# An antibody Fv against Burkholderia acyl carrier protein

We began with an antibody Fv modelled against acyl carrier protein from Burkholderia.

Target: MSNQSILEKVQIIVAHALDVAATDVSPEKSFRRDFRADSLDSVEIIMAIEDEFGIEFDQDTAARIDTVGELVAAIEQVQAPKCDASA

Starting design: VH: EVQLVESGPALVKPTQTLTLTCSFSGFSLSKPYIVISWIRQPPGKALEWLALILYYKSIDYITYSSSLKTRLTISKDTSKSQVVLTMTNMDPVDTATYYCARIESTIRRTERRFDLWGRGTLVTVSS VL: QPVLTQPPSASGTPGQRVTISCSGSSSNIGRQYVSWYQQVPGTAPKLLIYGNSNRPSGVPDRFSGSKSATSASLAISGLQSEDEADYYCAARSISTSEILVFGGGTKLTVL

A model of the two together, with the target as the first chain:
């Protein structure tokens, strides 16, 4: 297993789903404005991310994500250690 | 057997709201979601895409044609295996055959296509 | 005006090879995959070609698709009388939120 960063894995997934170069998938990019993503693109990306990282986004989080950086941050949030209960 | 069947009124008066129902059956449960779309075709003219809906993890993902989005609403009733389209303020230029169609289970932007179509329902808008 | 431009008609005799063109731009055909639909008069459209050149199950291999630059082409070899139909190209436009835009259609007559 390689030690790819979350961003590197996200870049590969998004580049494949949107048919763009992985180097164009930078954190500041908006799925809707920069890649013209639609609802089908969004579902494909969310599904692939959940499978890759073994996670599950809640409905509100999935609906709020608009940039690559926000997606990375959402992944980091779900993967954060759970010892910090109810903070 | 996989099929889609459109239903709705054959005649609508100008300014009225059109309601169309797409009933579907026979879809495989191996798919993670259902993608249903509406397309229309005025007599003797080209096909025009209207709207789609997909359902994934309790969220409806909806897209409308940019030119018609203020007039369209799409929703689903999964308990009845139905998708409903409403279109407000009908005009004689909206006279067309209305189709529901399924997008192939692969939803990648580079492979999108309508692989299954209903038989269509003709809607005439006239006084 | 349709975003994707097709000739309004085409014709051929049984056994001939016929091509139908579809002209677009860099915002659709140039960057996106093309599909083709056959519509026999009085019936719903049927998917004929997707991903520029792929045939779904049940479509004869005498139907073929191709793309070059901002244009796509449907070829029908060994033309048969049942091929008389309307043919539509389709592609996504990245300049809009449209899932698919259709060409104006080509009426193919088999002489």
């Amino acid at each position: 297993m390689s030690n790819q960063s979350i961003l590197e894995k996200v870049q590969i997934i998004v580049a494949h789903a949107l048919d763009v170069a992985a180097t164009d998938v930078s954190p500041e990019k908006s799925f809707r404005r920069d890649f013209r993503a639609d609802s089908l693109d969004s579902v494909e990306i969310i599904m692939a991310i959940e499978d890759e990282f073994g996670i599950e986004f809640d409905q509100d989080t999935a609906a709020r994500i608009d940039t690559v950086g926000e997606l990375v941050a959402a992944i980091e949030q779900v993967q954060a250690p759970k010892c910090d209960a109810s903070a | 057997e996989v099929q889609l069947v459109e239903s709705g009124p054959a005649l609508v008066k100008p300014t009225q709201t059109l309601t169309l129902t797409c009933s579907f059956s026979g879809f495989s449960l191996s798919k993670p979601y259902i993608v249903i779309s509406w397309i229309r075709q005025p007599p003797g003219k080209a096909l025009e895409w209207l709207a789609l809906i997909l359902y994934y993890k309790s969220i409806d993902y909806i897209t409308y044609s940019s030119s018609l989005k203020t007039r369209l609403t799409i929703s689903k009733d999964t308990s009845k295996s139905q998708v409903v389209l409403t279109m407000t303020n009908m005009d004689p230029v909206d006279t067309a055959t209305y189709y529901c169609a399924r997008i192939e289970s692969t939803i990648r932007r580079t492979e999108r296509r309508f692989d299954l179509w209903g038989r269509g329902t003709l809607v005439t808008v006239s006084s | 005006q349709p975003v994707l431009t097709q000739p309004p008609s085409a014709s051929g005799t049984p056994g001939q090879r016929v091509t139908i063109s579809c002209s677009g731009s860099s915002s659709n055909i140039g960057r996106q995959y093309v599909s083709w639909y056959q519509q026999v008069p009085g019936t719903a459209p049927k998917l004929l070609i997707y991903g520029n050149s792929n045939r779904p199950s049940g479509v004869p291999d005498r139907f073929s698709g191709s793309k070059s630059a901002t244009s796509a082409s449907l070829a029908i070899s060994g033309l048969q009388s049942e091929d008389e139909a309307d043919y539509y190209c389709a592609a996504r436009s990245i300049s809009t939120s449209e899932i698919l835009v259709f060409g104006g259609g080509t009426k193919l007559t088999v002489l």

Every structure and binding verdict here came from computation, not experiment. H: and L: mark the antibody's heavy and light chains, each numbered sequentially; unprefixed residues are the target's.

CDR-H1 and CDR-H2 lay across a helical hydrophobic patch formed by L40, V43 and M47. Beside it, H:R109, H:R112 and L:R92 formed salt bridges in the acidic region of D38 and D41, while H:K57 paired with E50 and E56. Each trial was compared with the baseline, the best design so far.

## H:L54->V/H:R112->W

This variant was dropped, with weaker predicted binding. H:L54 in CDR-H2 had rested on L40 and V43, and H:R112 in CDR-H3 had bridged D38 and D41. Valine is shorter and tryptophan uncharged, but the variant could not be placed reliably, leaving the cause open.

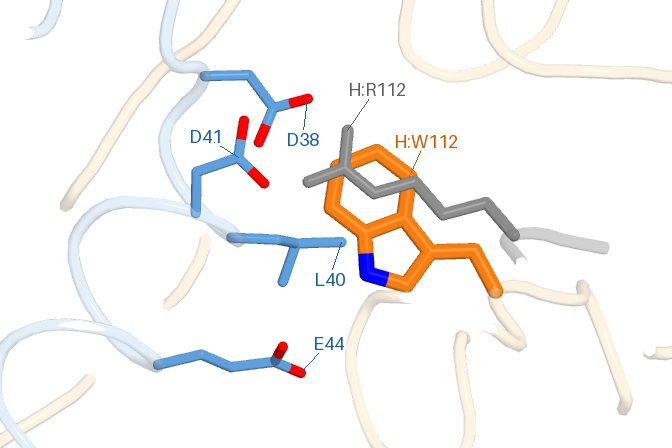
H:R112->W near D38, L40, D41 and E44, with the old side chain gray, the new orange and target residues blue. Here and below, any dashes link polar atoms that lie close in one sampled model; the description keeps to bonds found in a majority of the models.

## H:R109->V

Predicted binding moved neither up nor down. The CDR-H3 arginine had paired with D41 and hydrogen-bonded to the backbone of L18, F35 and R36. In a shifted pose, valine met L40 and E44 instead, and neighbouring H:T110 gained contacts, perhaps compensating.

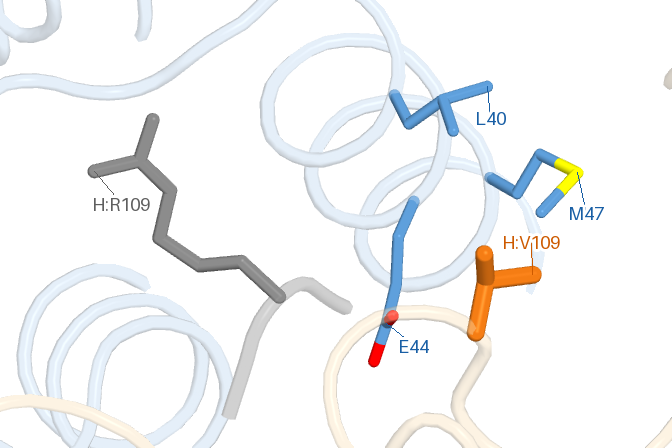
H:R109->V with L40, E44 and M47, the old binder overlaid on the new pose.

## H:Y61->F/H:R108->L

Modelled recognition about equalled the baseline's. In CDR-H2, phenylalanine kept tyrosine's packing on S39 and V43, suggesting that the ring sufficed. In CDR-H3, leucine lost arginine's contacts with H16 and E44, while H:K57 and H:I59 gained contacts elsewhere.

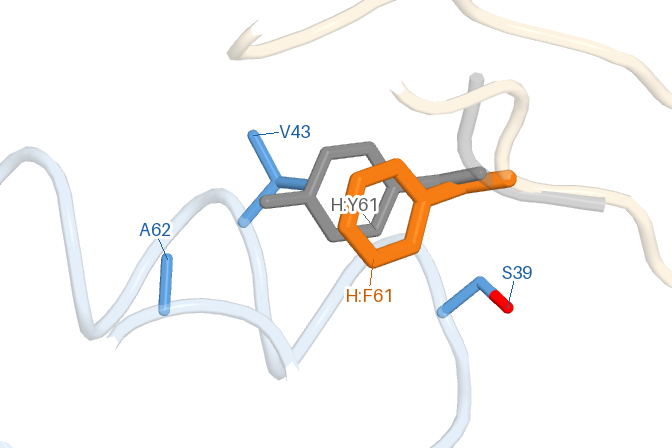
H:Y61->F beside S39, V43 and A62.

## H:I107->G

Following this change, predicted binding was far better, and the variant became the baseline. Isoleucine had only grazed E44, whereas glycine hydrogen-bonded to it through its backbone. Removing the branched side chain probably let CDR-H3 settle against the helix. L:I94 also gained a backbone hydrogen bond to R36.

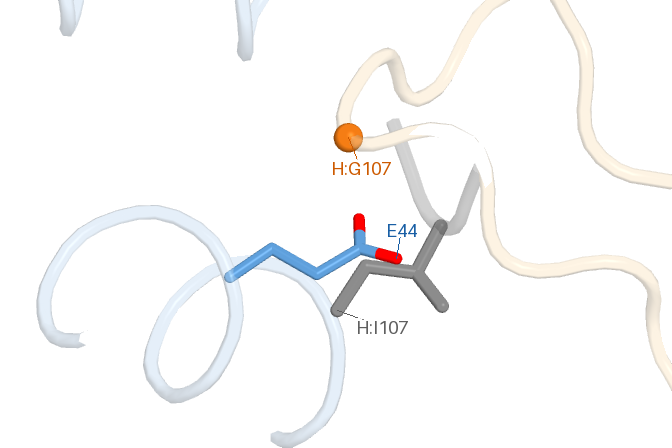
H:I107->G near E44, the old binder overlaid on the new pose.

## H:R109->K

The predicted interaction was greatly weakened. Lysine kept the charge but merely brushed E44, losing the D41 salt bridge and the bonds to A17, F35 and R36. This loop arrangement apparently depended on arginine's guanidinium, which can donate hydrogen bonds in several directions.

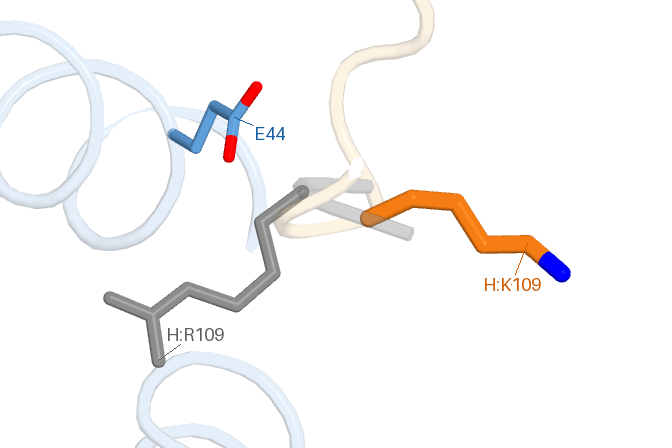
H:R109->K near E44, the old binder overlaid on the new pose.

## H:G107->L

This looked like a far worse binder in the model. Leucine leaned on E44 in place of glycine's backbone bond, and H:Y33 lost V43 and E44. As with isoleucine, bulk here seemed to hinder the loop's fit.

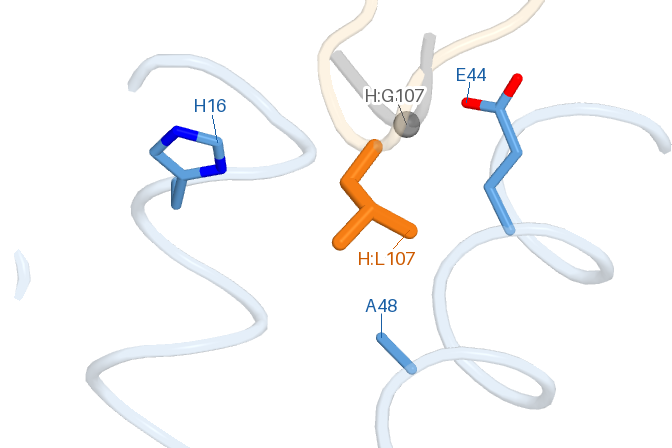
H:G107->L among H16, E44 and A48.

## H:L54->I/H:R109->S/L:I94->V

This variant was discarded, as it was expected to bind less well. H:I54 kept L40 and V43 and added S39. H:S109 retained only the backbone bond to A17, and L:V94 in CDR-L3 still touched R36 but lost its hydrogen bond. Losing arginine's network was a plausible, though not isolated, cause.

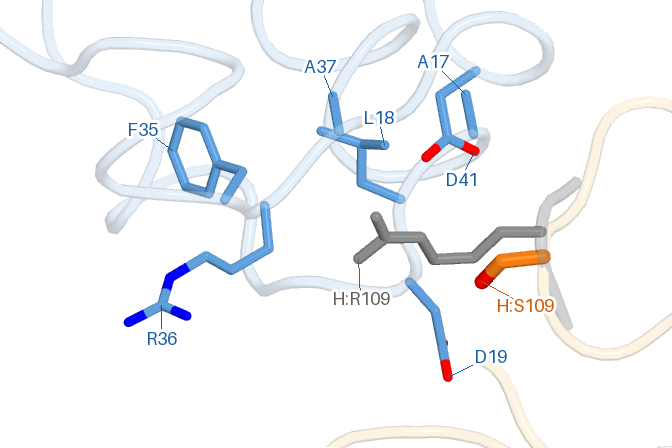
H:R109->S with A17, L18, D19, F35, R36, A37 and D41.

## H:R108->L

Predicted binding went down. In this baseline, arginine had bonded to the H16 backbone and paired with D19. Leucine kept only the H16 packing, and H:R109 lost its bond to A17. The same change had been tolerated alongside H:Y61->F, before those H16 and D19 bonds existed, so its cost seemed to depend on the loop's arrangement.

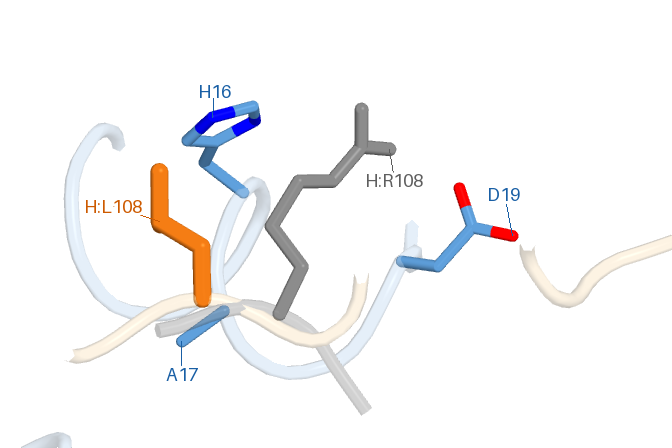
H:R108->L beside H16, A17 and D19.

## H:L54->N/H:I59->T/L:I94->L

Computed recognition was poorer than the baseline's. Polar H:N54 left L40 and V43, and L:L94 lost the hydrogen bond to R36. The pose shifted, with H:T59 in CDR-H2 extending from Q59 to E56, F57 and D58. Those additions apparently could not repay the losses, including cover of the hydrophobic patch.

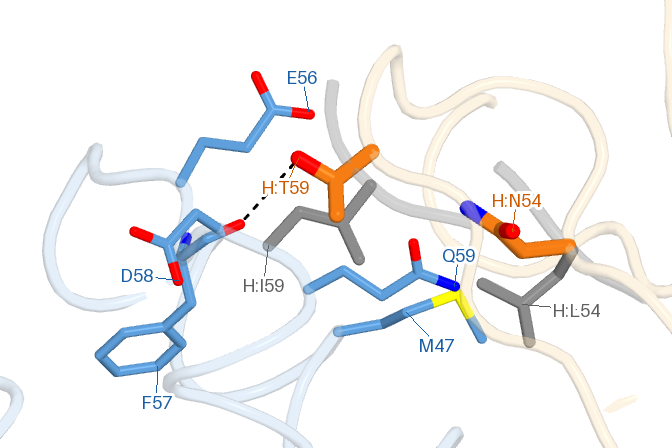
H:I59->T/H:L54->N with M47, E56, F57, D58 and Q59, the old binder overlaid on the new pose.

## H:G107->H/H:R108->Y/L:S95->D

After these changes, the target was predicted to be bound less well. Neither new CDR-H3 ring found a stable contact, so the bonds to E44, H16 and D19 vanished, and H:R109 lost part of its network. L:D95 only skimmed R36. Crowding in CDR-H3 was a possible explanation.

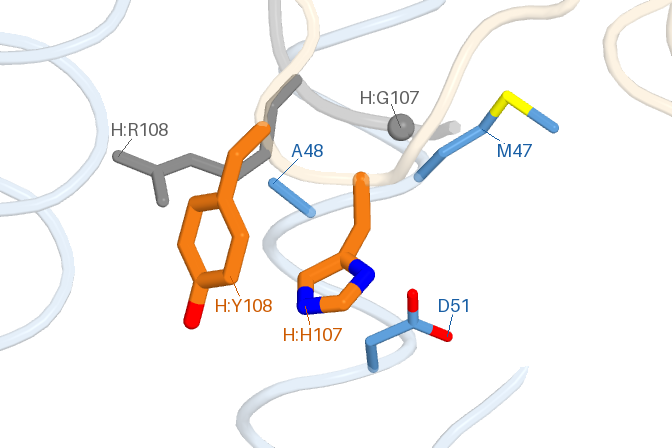
H:R108->Y/H:G107->H with M47, A48 and D51, the old binder overlaid on the new pose.

## H:R109->D

The modelled interaction was much weakened. Aspartate reversed the charge that had paired with D41, and probably repelled this acidic surface. The pose shifted, leaving it scarcely touching H16 and taking H:L54 off L40.

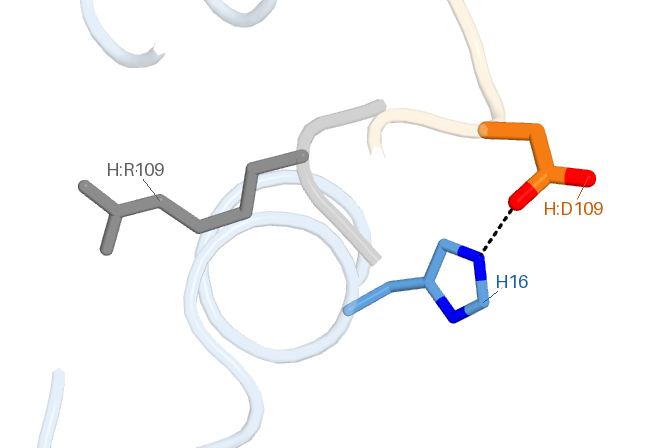
H:R109->D near H16, the old binder overlaid on the new pose.

## H:Y33->D

This looked like a worse binder by prediction. The CDR-H1 tyrosine had covered V43 and M47 and hydrogen-bonded to E44, while aspartate hardly reached M47. A short acid seemed ill suited to a hydrophobic patch bordered by glutamate.

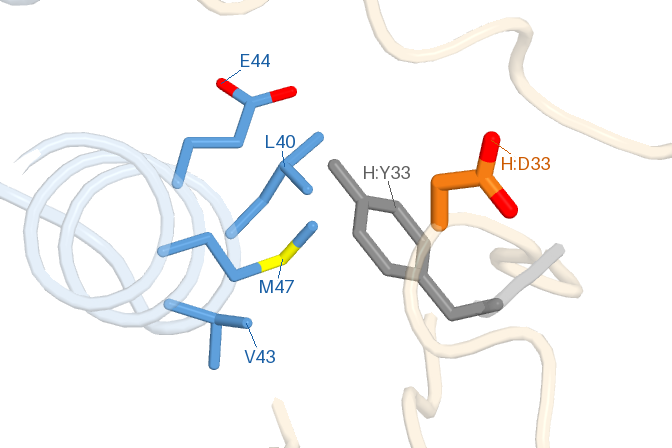
H:Y33->D facing L40, V43, E44 and M47.

## H:R109->L

This variant was set aside for poorer predicted binding. Leucine left arginine's polar site for L40, V43, E44 and M47, while H:Y33 lost V43 and E44. Valine had moved similarly at no net cost, but before H:G107 arrived; in this baseline, packing apparently could not replace arginine's bonds.

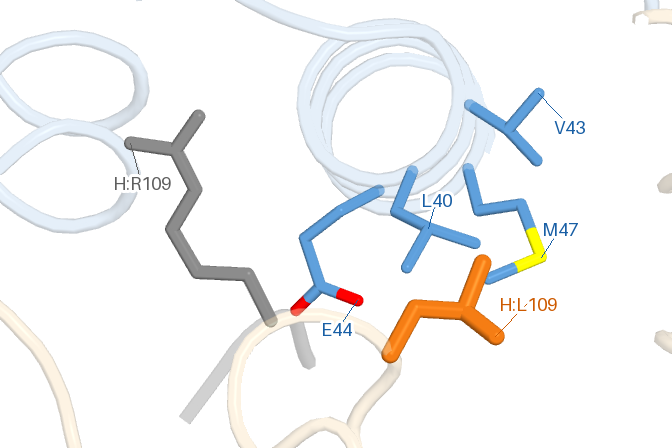
H:R109->L with L40, V43, E44 and M47, the old binder overlaid on the new pose.

## H:Y33->L/H:Y56->F

Predicted binding went up, giving a new baseline. Both residues kept V43 and M47. H:L33 gave up the E44 hydrogen bond and reached L40, while H:F56 in CDR-H2 gave up the E50 bond and reached I46. Broader nonpolar packing probably paid, though neither change was tested alone.

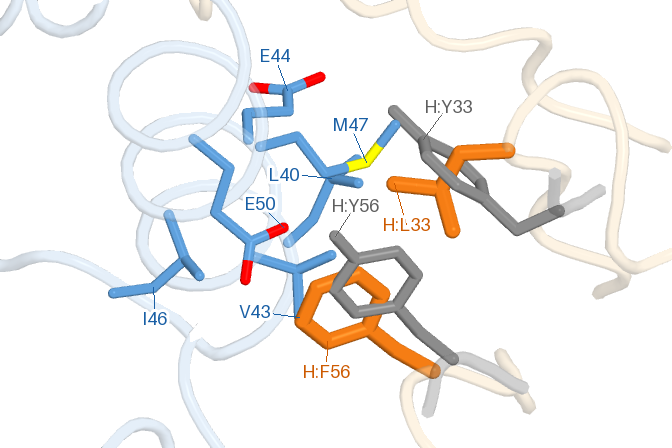
H:Y33->L/H:Y56->F against L40, V43, E44, I46, M47 and E50.

## H:L33->S/H:F56->Y/H:G107->Y

Predicted recognition was far poorer than the baseline's. H:S33 lost nearly all of leucine's packing, and H:Y56 traded I46 for E50 again. H:Y107 added contacts with E44, M47, A48 and D51, but put bulk back into the loop. Any of these changes could have contributed.

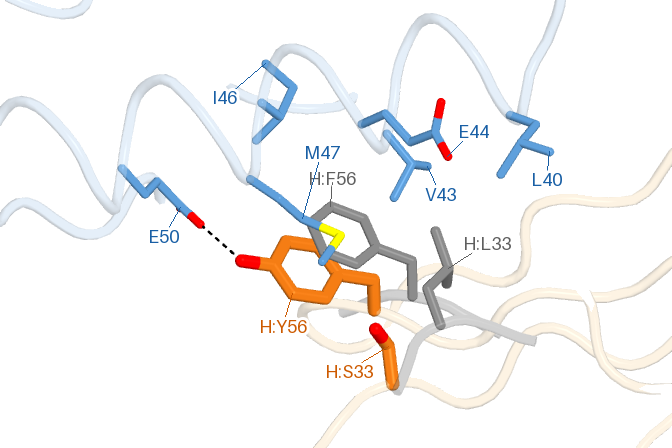
H:F56->Y/H:L33->S with L40, V43, E44, I46, M47 and E50.

## H:I103->L

Following this change, expected binding stayed about level, and the baseline stood. In CDR-H3, leucine settled onto L40, which isoleucine had only brushed. However, H:V35 lost L40 and L:I94 its bond to R36, suggesting an even exchange.

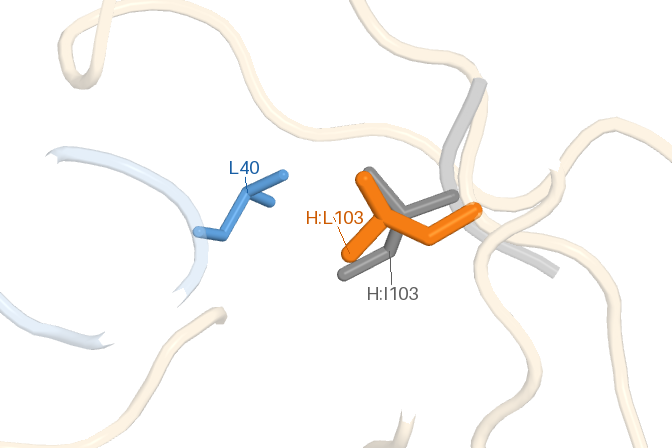
H:I103->L next to L40.

## H:I59->V/H:I103->L/H:R108->S

The predicted interaction was strengthened, and these changes were kept. H:V59 stayed on Q59, and H:L103 again took over L40 from H:V35. Arginine had by now only packed on H16; serine also hydrogen-bonded to its backbone. Since H:I103->L alone had been neutral, that bond was a plausible contributor, though H:I59->V could not be excluded.

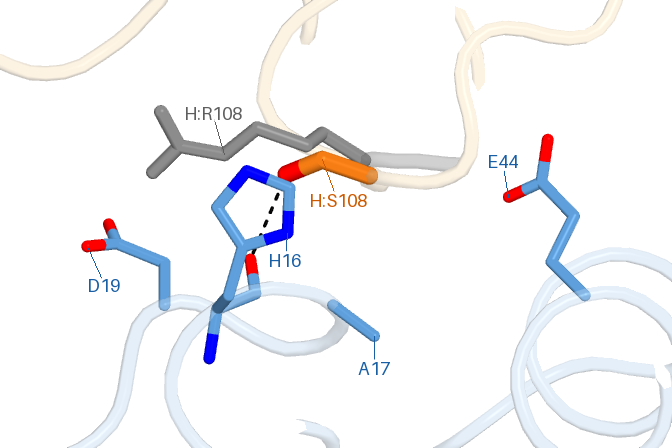
H:R108->S among H16, A17, D19 and E44.

## What the predictions favored

That last variant was the best overall, predicted to bind far better than the start, with a confidently modelled interface. It carried H:Y33->L/H:Y56->F/H:I59->V/H:I103->L/H:I107->G/H:R108->S.

Final design: VH: EVQLVESGPALVKPTQTLTLTCSFSGFSLSKPLIVISWIRQPPGKALEWLALILYFKSVDYITYSSSLKTRLTISKDTSKSQVVLTMTNMDPVDTATYYCARLESTGSRTERRFDLWGRGTLVTVSS VL: QPVLTQPPSASGTPGQRVTISCSGSSSNIGRQYVSWYQQVPGTAPKLLIYGNSNRPSGVPDRFSGSKSATSASLAISGLQSEDEADYYCAARSISTSEILVFGGGTKLTVL

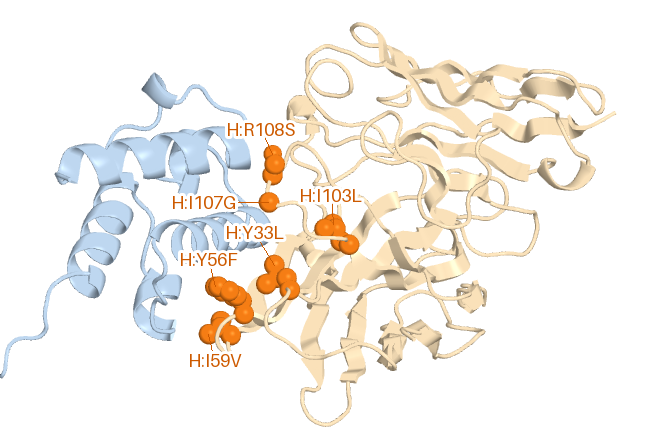
The final complex, with the target pale blue, the binder pale orange and changed side chains as orange spheres.

The predictions favored nonpolar cover for L40, V43, I46 and M47, supplied by H:L33, H:L54, H:F56 and H:L103, with the ring of H:Y61 alongside. Around that patch, they favored positive partners for the acids: H:R109 and H:R112 at D41, H:K57 at E50 and E56, and L:R31 at D19.

In CDR-H3, glycine at H:107 gave the clearest gain, with the loop's backbone bonding to E44. With it in place, H:109 needed arginine, which reached both D41 and the backbone of F35 and R36; even lysine fell far short. H:108 accommodated a small hydrogen-bond donor facing H16.

The choices to avoid were bulk at H:107, replacing H:R109 in that loop, and small polar or acidic side chains over the hydrophobic patch.